# Fitting a minibinder to a head-to-tail adaptor from Asanoa

The binder covers a largely helical surface of the Asanoa head-to-tail adaptor, where glutamates flank a cluster of aromatic side chains.

Target sequence: MNDATGSTPMHPDQHVPPTAPADELAATAVEILAEWNAEGLRPAERRAVNAIRVRVVSATVVEASGEDDFWPSELLTTAAEQHDLPGAPWRVSKTPTVYRFDAWPVAL

Starting binder, 89 residues: MSERREREEALRALERFGRALERRGDSALYVRRMIRAGRRAIERGSLPAPERALLEDILSDSEKRRLLERFPELAAAFRRLREREERRR

This is the structural model for those sequences.
């Protein structure tokens, strides 16, 4: 075992390195969108899926916006499930549709 | 009779509703995601925002709403969930 005392408590939550939970969750969400676009979607479904925009808003929070209420919320839920994260996305706006998910890895 | 039996019947009806949606041309992706969201709502007995979005999606489409009426166990479960959510207001 090492004595990694060099890992001081910085203030990492604004420009977090590649291991930040939000960055990992957002990358997963983008991969899921690509998978969804590869499926046989009806035109309205494809428009709804293609309207989704994924954004990292902090070290732990990911945002998905879109034109409908179902697909952005389902995207974040699916991504969180792949990371075994508890919780559910919440709606921060209805017009335009915006959902957020907090990927904080609670150890307690 | 019991809430567990009613929940199980609703879940079976959800699966049949999904197959009916596929037969009328809804995508397999939509049906899979719809079933997952519906299962979460029925098993939890609640409609947080994502599951409420599913219900609103179904009820806003007259064809989906009409199809839902053919699955009374599922329709009843969704009605109860919606009523419970309204009482929380």
């Amino acid at each position: 075992m090492n004595d990694a005392t060099g890992s001081t408590p910085m203030h990492p939550d604004q420009h977090v390195p590649p291991t930040a939970p939000a960055d990992e969750l957002a990358a997963t969400a983008v991969e899921i969108l690509a998978e969804w676009n590869a499926e046989g979607l009806r035109p309205a479904e494809r428009r709804a899926v293609n309207a989704i925009r994924v954004r990292v808003v902090s070290a732990t929070v990911v945002e998905a916006s879109g034109e409908d209420d179902f697909w952005p919320s389902e995207l974040l839920t699916t991504a969180a499930e792949q990371h075994d994260l508890p919780g559910a996305p919440w709606r921060v706006s209805k017009t335009p549709t915006v959902y957020r998910f907090d990927a904080w890895p609670v150890a307690l | 009779m019991s809430e567990r039996r009613e929940r199980e019947e609703a879940l079976r009806a959800l699966e049949r509703f999904g197959r009916a949606l596929e037969r009328r041309g809804d995508s397999a992706l939509y049906v899979r995601r719809m079933i997952r969201a519906g299962r979460r709502a029925i098993e939890r007995g609640s409609l947080p925002a994502p599951e409420r979005a599913l219900l609103e999606d179904i009820l806003s489409d007259s064809e989906k709403r009409r199809l839902l009426e053919r699955f009374p166990e599922l329709a009843a479960a969704f009605r109860r969930l919606r009523e419970r959510e309204e009482r929380r207001r």

The binder's second helix lies across the target's Trp36, Phe70 and Trp71, while its third reaches the target's Asp69, Ser73 and Pro89. Structures and binding changes alike are computed, not measured. Each mutant is built on the best binder so far, called the reference, and compared with it.

## 1. Alanine 49 to isoleucine, leucine 54 to methionine

Carrying these replacements, the binder is predicted to bind much like the reference, which stays. Ile49 rests against the target's Tyr99, which alanine only grazed, and Met54 keeps leucine's contact with target Phe70. Binder Arg33 loses its packing against target Thr78, perhaps offsetting any gain.

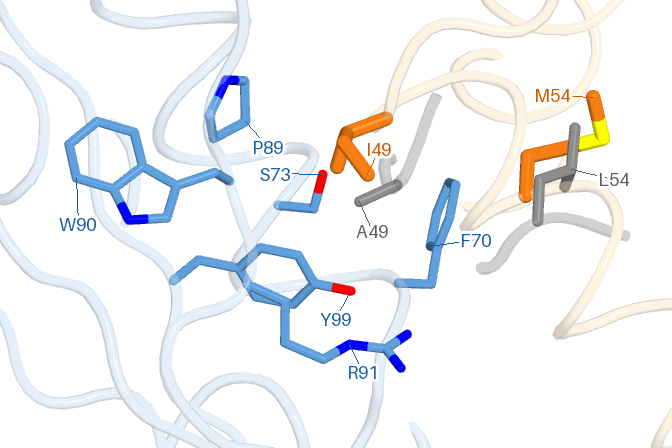
Alanine 49 to isoleucine and leucine 54 to methionine, old side chains gray and new orange, with target residues including Phe70 and Tyr99 in blue. Each close-up shows one of several predicted models, with close polar atoms joined by dashes; a bond that most other predictions lack is treated as absent in the text.

## 2. Alanine 37 to serine, proline 50 to leucine

For predicted binding, this pair is severely detrimental, and no reliable complex emerges. Pro50 had nestled against the target's Ser73 and Pro89, while Ala37 skimmed its Phe70 and Glu74. Leucine may fit poorly, or serine may be too polar beside the aromatic ring.

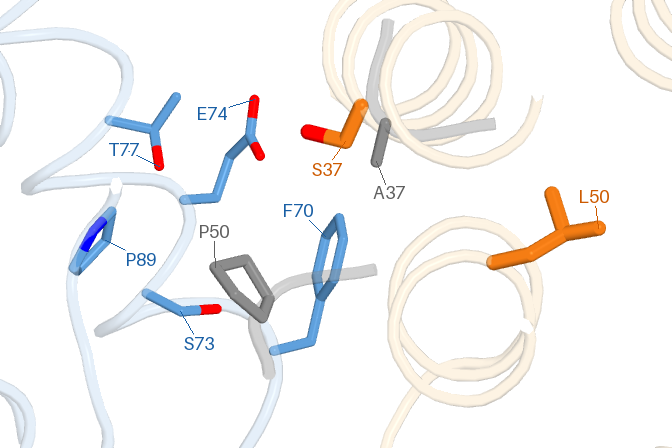
Alanine 37 to serine and proline 50 to leucine, overlaid on the reference pose near target Phe70, Ser73 and Pro89.

## 3. Arginine 40 to leucine, proline 50 to arginine

Introducing these replacements sharply decreases predicted affinity and leaves the binder's placement uncertain. Leucine cannot reproduce Arg40's salt bridges to the target's Glu74 and Glu81, and a long, charged side chain replaces the compact proline. Either could be responsible.

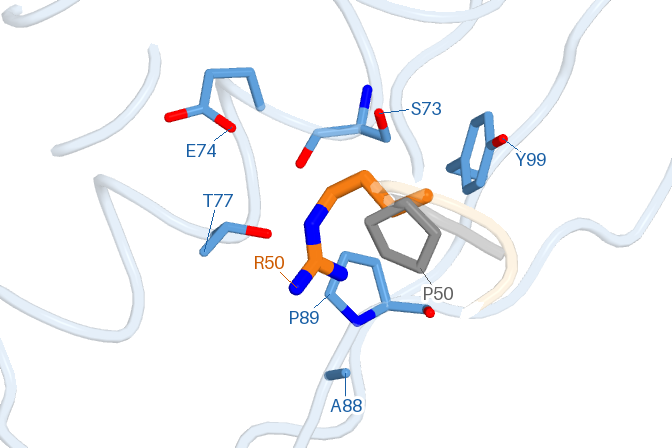
Proline 50 to arginine, overlaid on the reference pose near target Ser73, Glu74 and Pro89.

## 4. Arginine 40 to valine, alanine 53 to lysine

Relative to the reference, this pair seems to strongly disfavor the modelled complex. Lysine might pair with the target's Asp69, which Ala53 touched, but no dependable structure supports that. Crowding there, or losing Arg40's salt bridges, could explain the drop.

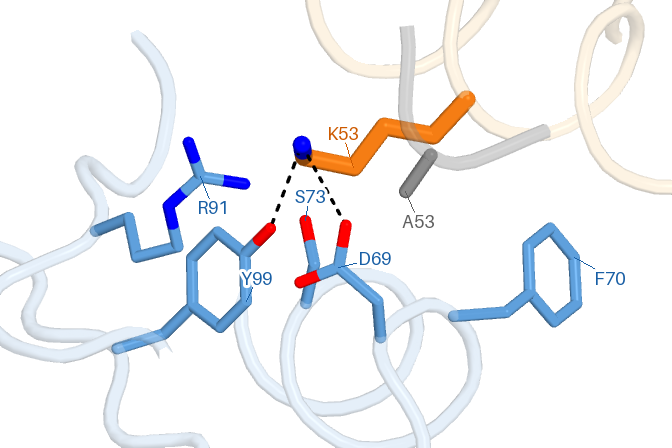
Alanine 53 to lysine, beside target Asp69, Phe70 and Arg91.

## 5. Aspartate 26 to glutamine, leucine 29 to histidine

For this mutant, computed binding strength shrinks drastically, with no convincing pose. Removing Asp26's charge near the target's Glu45 should ease repulsion, so suspicion falls on the polar histidine. Leu29 had tucked among target Trp36, Glu39, Leu41 and Trp71, a mostly hydrophobic setting.

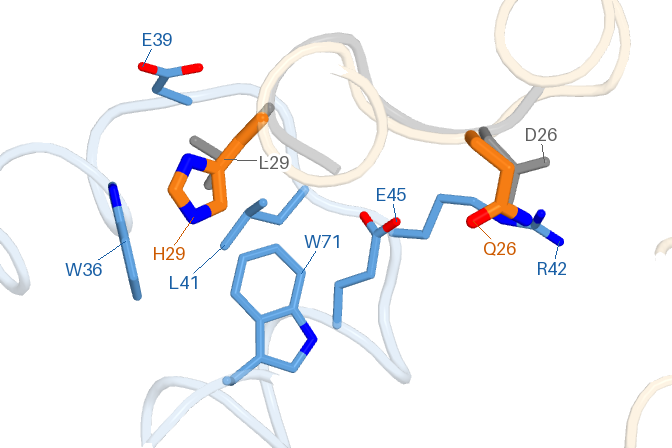
Aspartate 26 to glutamine and leucine 29 to histidine, overlaid on the reference pose near target Trp36, Glu45 and Trp71.

## 6. Leucine 29 to valine, methionine 34 to tryptophan

Against the target, this mutant is predicted to perform far worse than the reference. Its pose is unresolved, but valine may be too short to fill Leu29's niche, and tryptophan may crowd the target's Phe70, which Met34 only brushed.

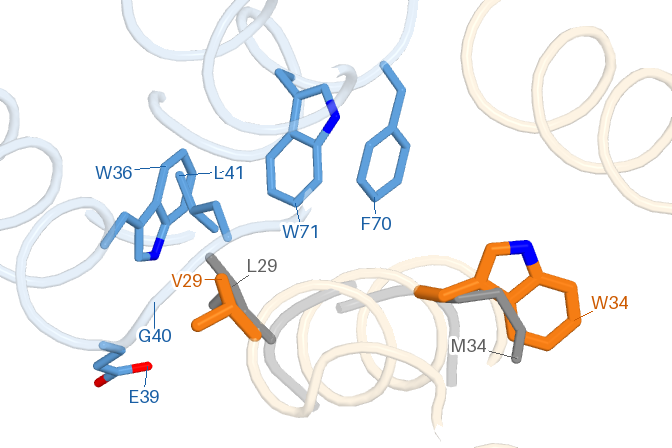
Leucine 29 to valine and methionine 34 to tryptophan, with target Trp36, Phe70 and Trp71.

## 7. Arginine 33 to glutamine, arginine 52 to glutamate

With these replacements, the binder is expected to bind far better and becomes the reference. Gln33 trades arginine's salt bridge to target Glu74 for a hydrogen bond, keeps the bond to target Thr78, and adds packing against target Trp36. A shorter, neutral amide may suit this boundary between aromatic and polar surface. Position 52 has no persistent contact before or after, though its contribution cannot be separated.

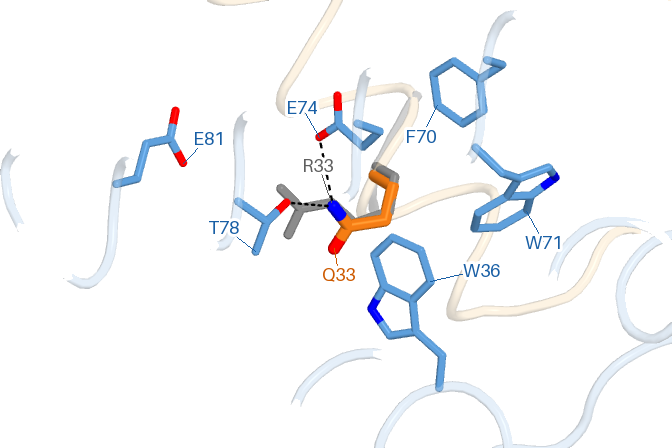
Arginine 33 to glutamine, among target Trp36, Phe70, Glu74 and Thr78.

## 8. Arginine 36 to lysine, leucine 54 to phenylalanine

For modelled binding, these replacements are detrimental. Lys36 preserves the salt bridge to target Glu81, and Phe54 still meets target Phe70, so the local contacts offer little explanation. Elsewhere, a bridge between binder Glu56 and target Arg91 disappears.

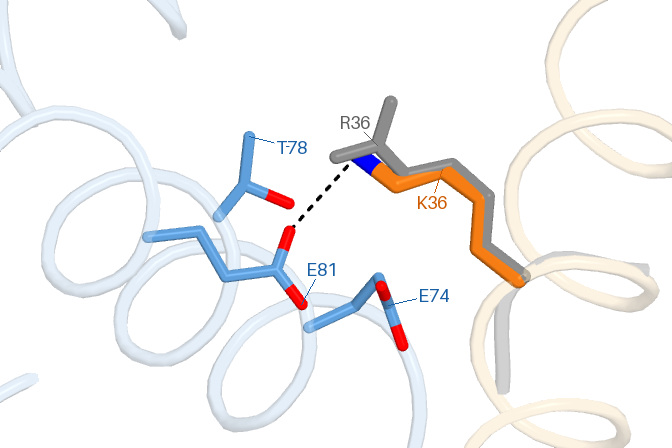
Arginine 36 to lysine, near target Glu74, Thr78 and Glu81.

## 9. Arginine 40 to threonine, alanine 53 to tryptophan

Introducing this pair greatly lowers predicted affinity, leaving no trustworthy pose. Threonine lacks the charge and reach with which Arg40 engaged the target's Glu74, Thr77 and Glu81. Tryptophan may also be too bulky where alanine met target Asp69.

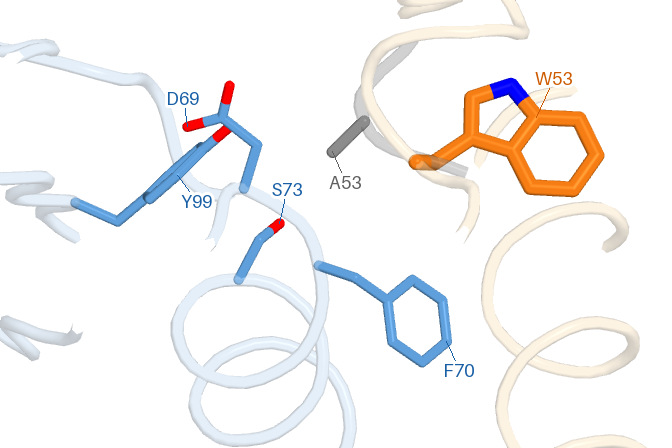
Alanine 53 to tryptophan, beside target Asp69, Phe70 and Tyr99.

## 10. Glutamate 3 to serine, glutamate 56 to lysine

These replacements seem to favor complex formation in the prediction, and both are carried forward. Glu56 had bridged to the target's Arg91 but also sat near its Asp69. Lys56 holds no lasting contact, so relief of repulsion may outweigh the lost bridge. Binder Ala53 also gains packing against target Phe70. Position 3 has no steady partner either way, and its share is unknown.

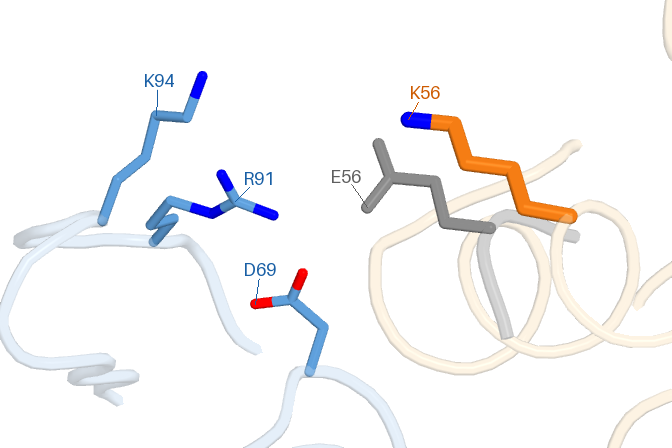
Glutamate 56 to lysine, with target Asp69, Arg91 and Lys94.

## 11. Serine 27 to arginine, glutamine 33 to tyrosine

For this mutant, predicted binding strength falls steeply. Arg27 exchanges serine's hydrogen bond to target Glu45 for one to the backbone of target Gly40. Tyr33 packs broadly and bonds to the target's Trp36, but forfeits the hydrogen bonds to its Glu74 and Thr78. The original polar contacts may be worth more than the added packing.

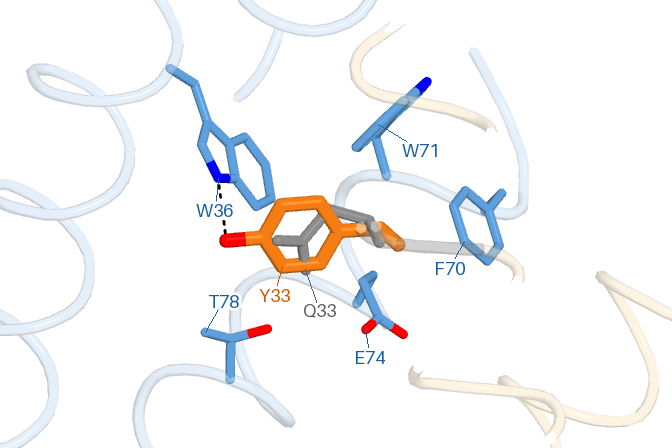
Glutamine 33 to tyrosine, among target Trp36, Glu74 and Thr78.

## 12. Arginine 32 to proline, leucine 54 to isoleucine

This mutant is computed to perform far worse than the reference and cannot be placed reliably. Proline removes Arg32's salt bridge to target Glu39 and probably distorts the binder's second helix. That obscures any effect of isoleucine beside target Phe70.

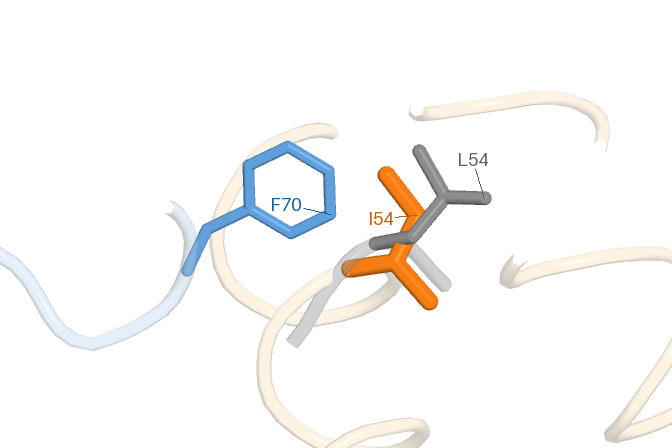
Leucine 54 to isoleucine, beside target Phe70.

## 13. Arginine 36 to lysine, alanine 37 to glutamate

Carrying this pair, the binder is predicted to bind far worse, with no settled pose. Lys36 could still reach target Glu81 in mutant 8, making glutamate the likelier cause: it adds bulk and negative charge beside the target's Phe70 and Glu74.

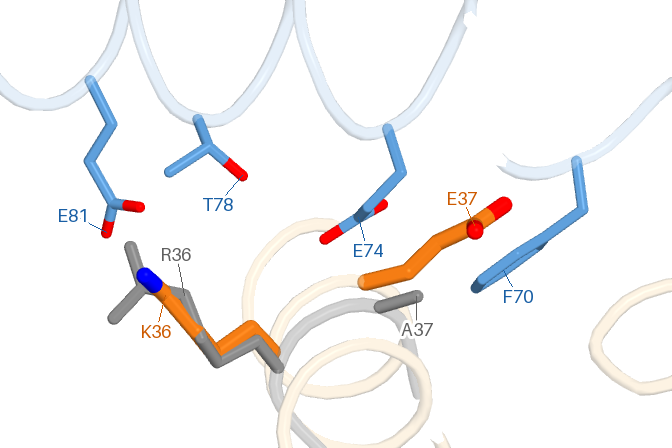
Arginine 36 to lysine and alanine 37 to glutamate, near target Phe70, Glu74 and Glu81.

## 14. Aspartate 57 to glutamate, arginine 70 to glutamate

For predicted binding, this pair is beneficial, and the mutant becomes the reference. Neither position touches the target consistently, before or after, although binder Ser27 gains packing against target Arg42. Glutamate generally suits a helix better than aspartate does, but the contacts give no direct explanation.

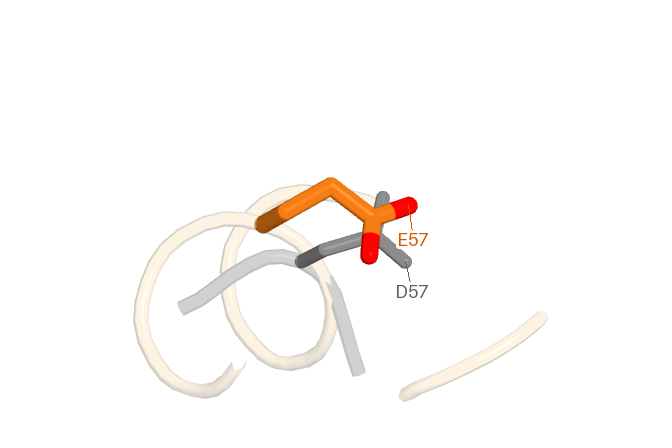
Aspartate 57 to glutamate, with no target residue close enough to draw.

## 15. Arginine 32 to leucine, arginine 36 to tyrosine

Introducing these replacements cuts computed affinity sharply, and no credible complex remains. The arginines had paired with the target's Glu39 and Glu81, respectively. Neither new side chain is charged, which probably loosens the helix's hold on this acidic surface.

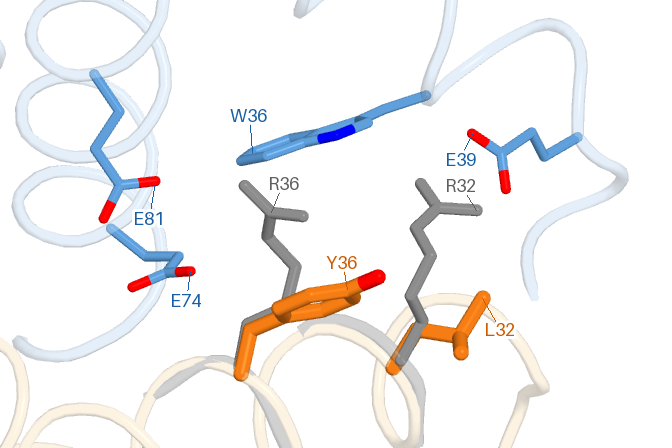
Arginine 32 to leucine and arginine 36 to tyrosine, overlaid on the reference pose near target Glu39 and Glu81.

## 16. Glutamine 33 to asparagine, proline 50 to leucine

Relative to the reference, this pair seems to strongly disfavor the predicted complex, leaving its geometry uncertain. Asparagine may fall short of the target's Glu74 and Thr78, while leucine may spoil proline's fit against its Phe70, Ser73, Glu74 and Pro89.

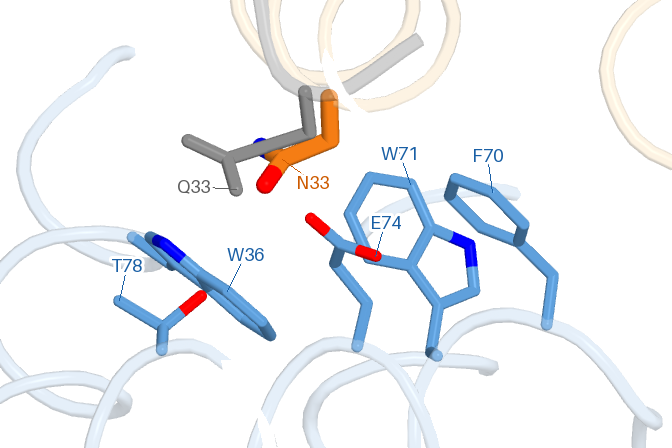
Glutamine 33 to asparagine, among target Trp36, Glu74 and Thr78.

## What this target wants from a binder

The best design is mutant 14, predicted to bind far better than the start. It carries the new residues Ser3, Gln33, Glu52, Lys56, Glu57 and Glu70.

Final binder: MSSRREREEALRALERFGRALERRGDSALYVRQMIRAGRRAIERGSLPAPEEALLKEILSDSEKRRLLEEFPELAAAFRRLREREERRR

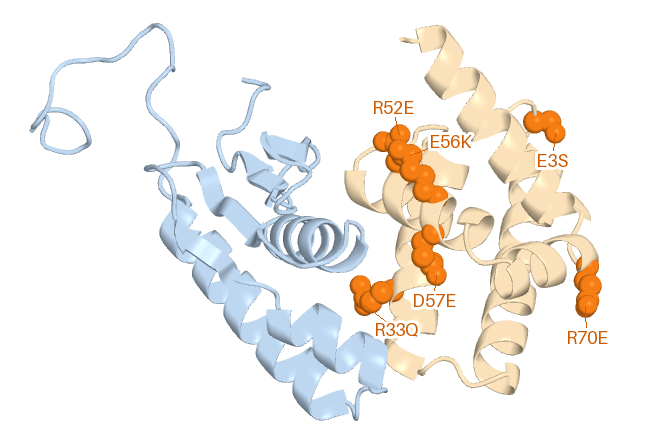
The final complex, target pale blue and binder pale orange, with side chains that differ from the start as orange spheres.

Because replacements come in pairs, preferences at single positions remain inferences. The predictions favor leucine at binder position 29, against the target's tryptophans, and glutamine at 33, which touches the aromatic cluster while hydrogen bonding to target Glu74 and Thr78. Around these, binder arginines 32, 36 and 40 engage the target's Glu39, Glu74 and Glu81, and binder Ser27 bonds to target Glu45.

Near the target's Phe70, the predictions favor the binder's compact Ala37, Pro50 and Ala53, with leucine or perhaps methionine at 54. Peripheral changes may help too, such as removing negative charge near target Asp69. The changes to avoid are those that strip the charge from binder positions 32, 36 or 40, enlarge the compact residues, shorten Leu29 or make it polar, or put proline inside the second helix.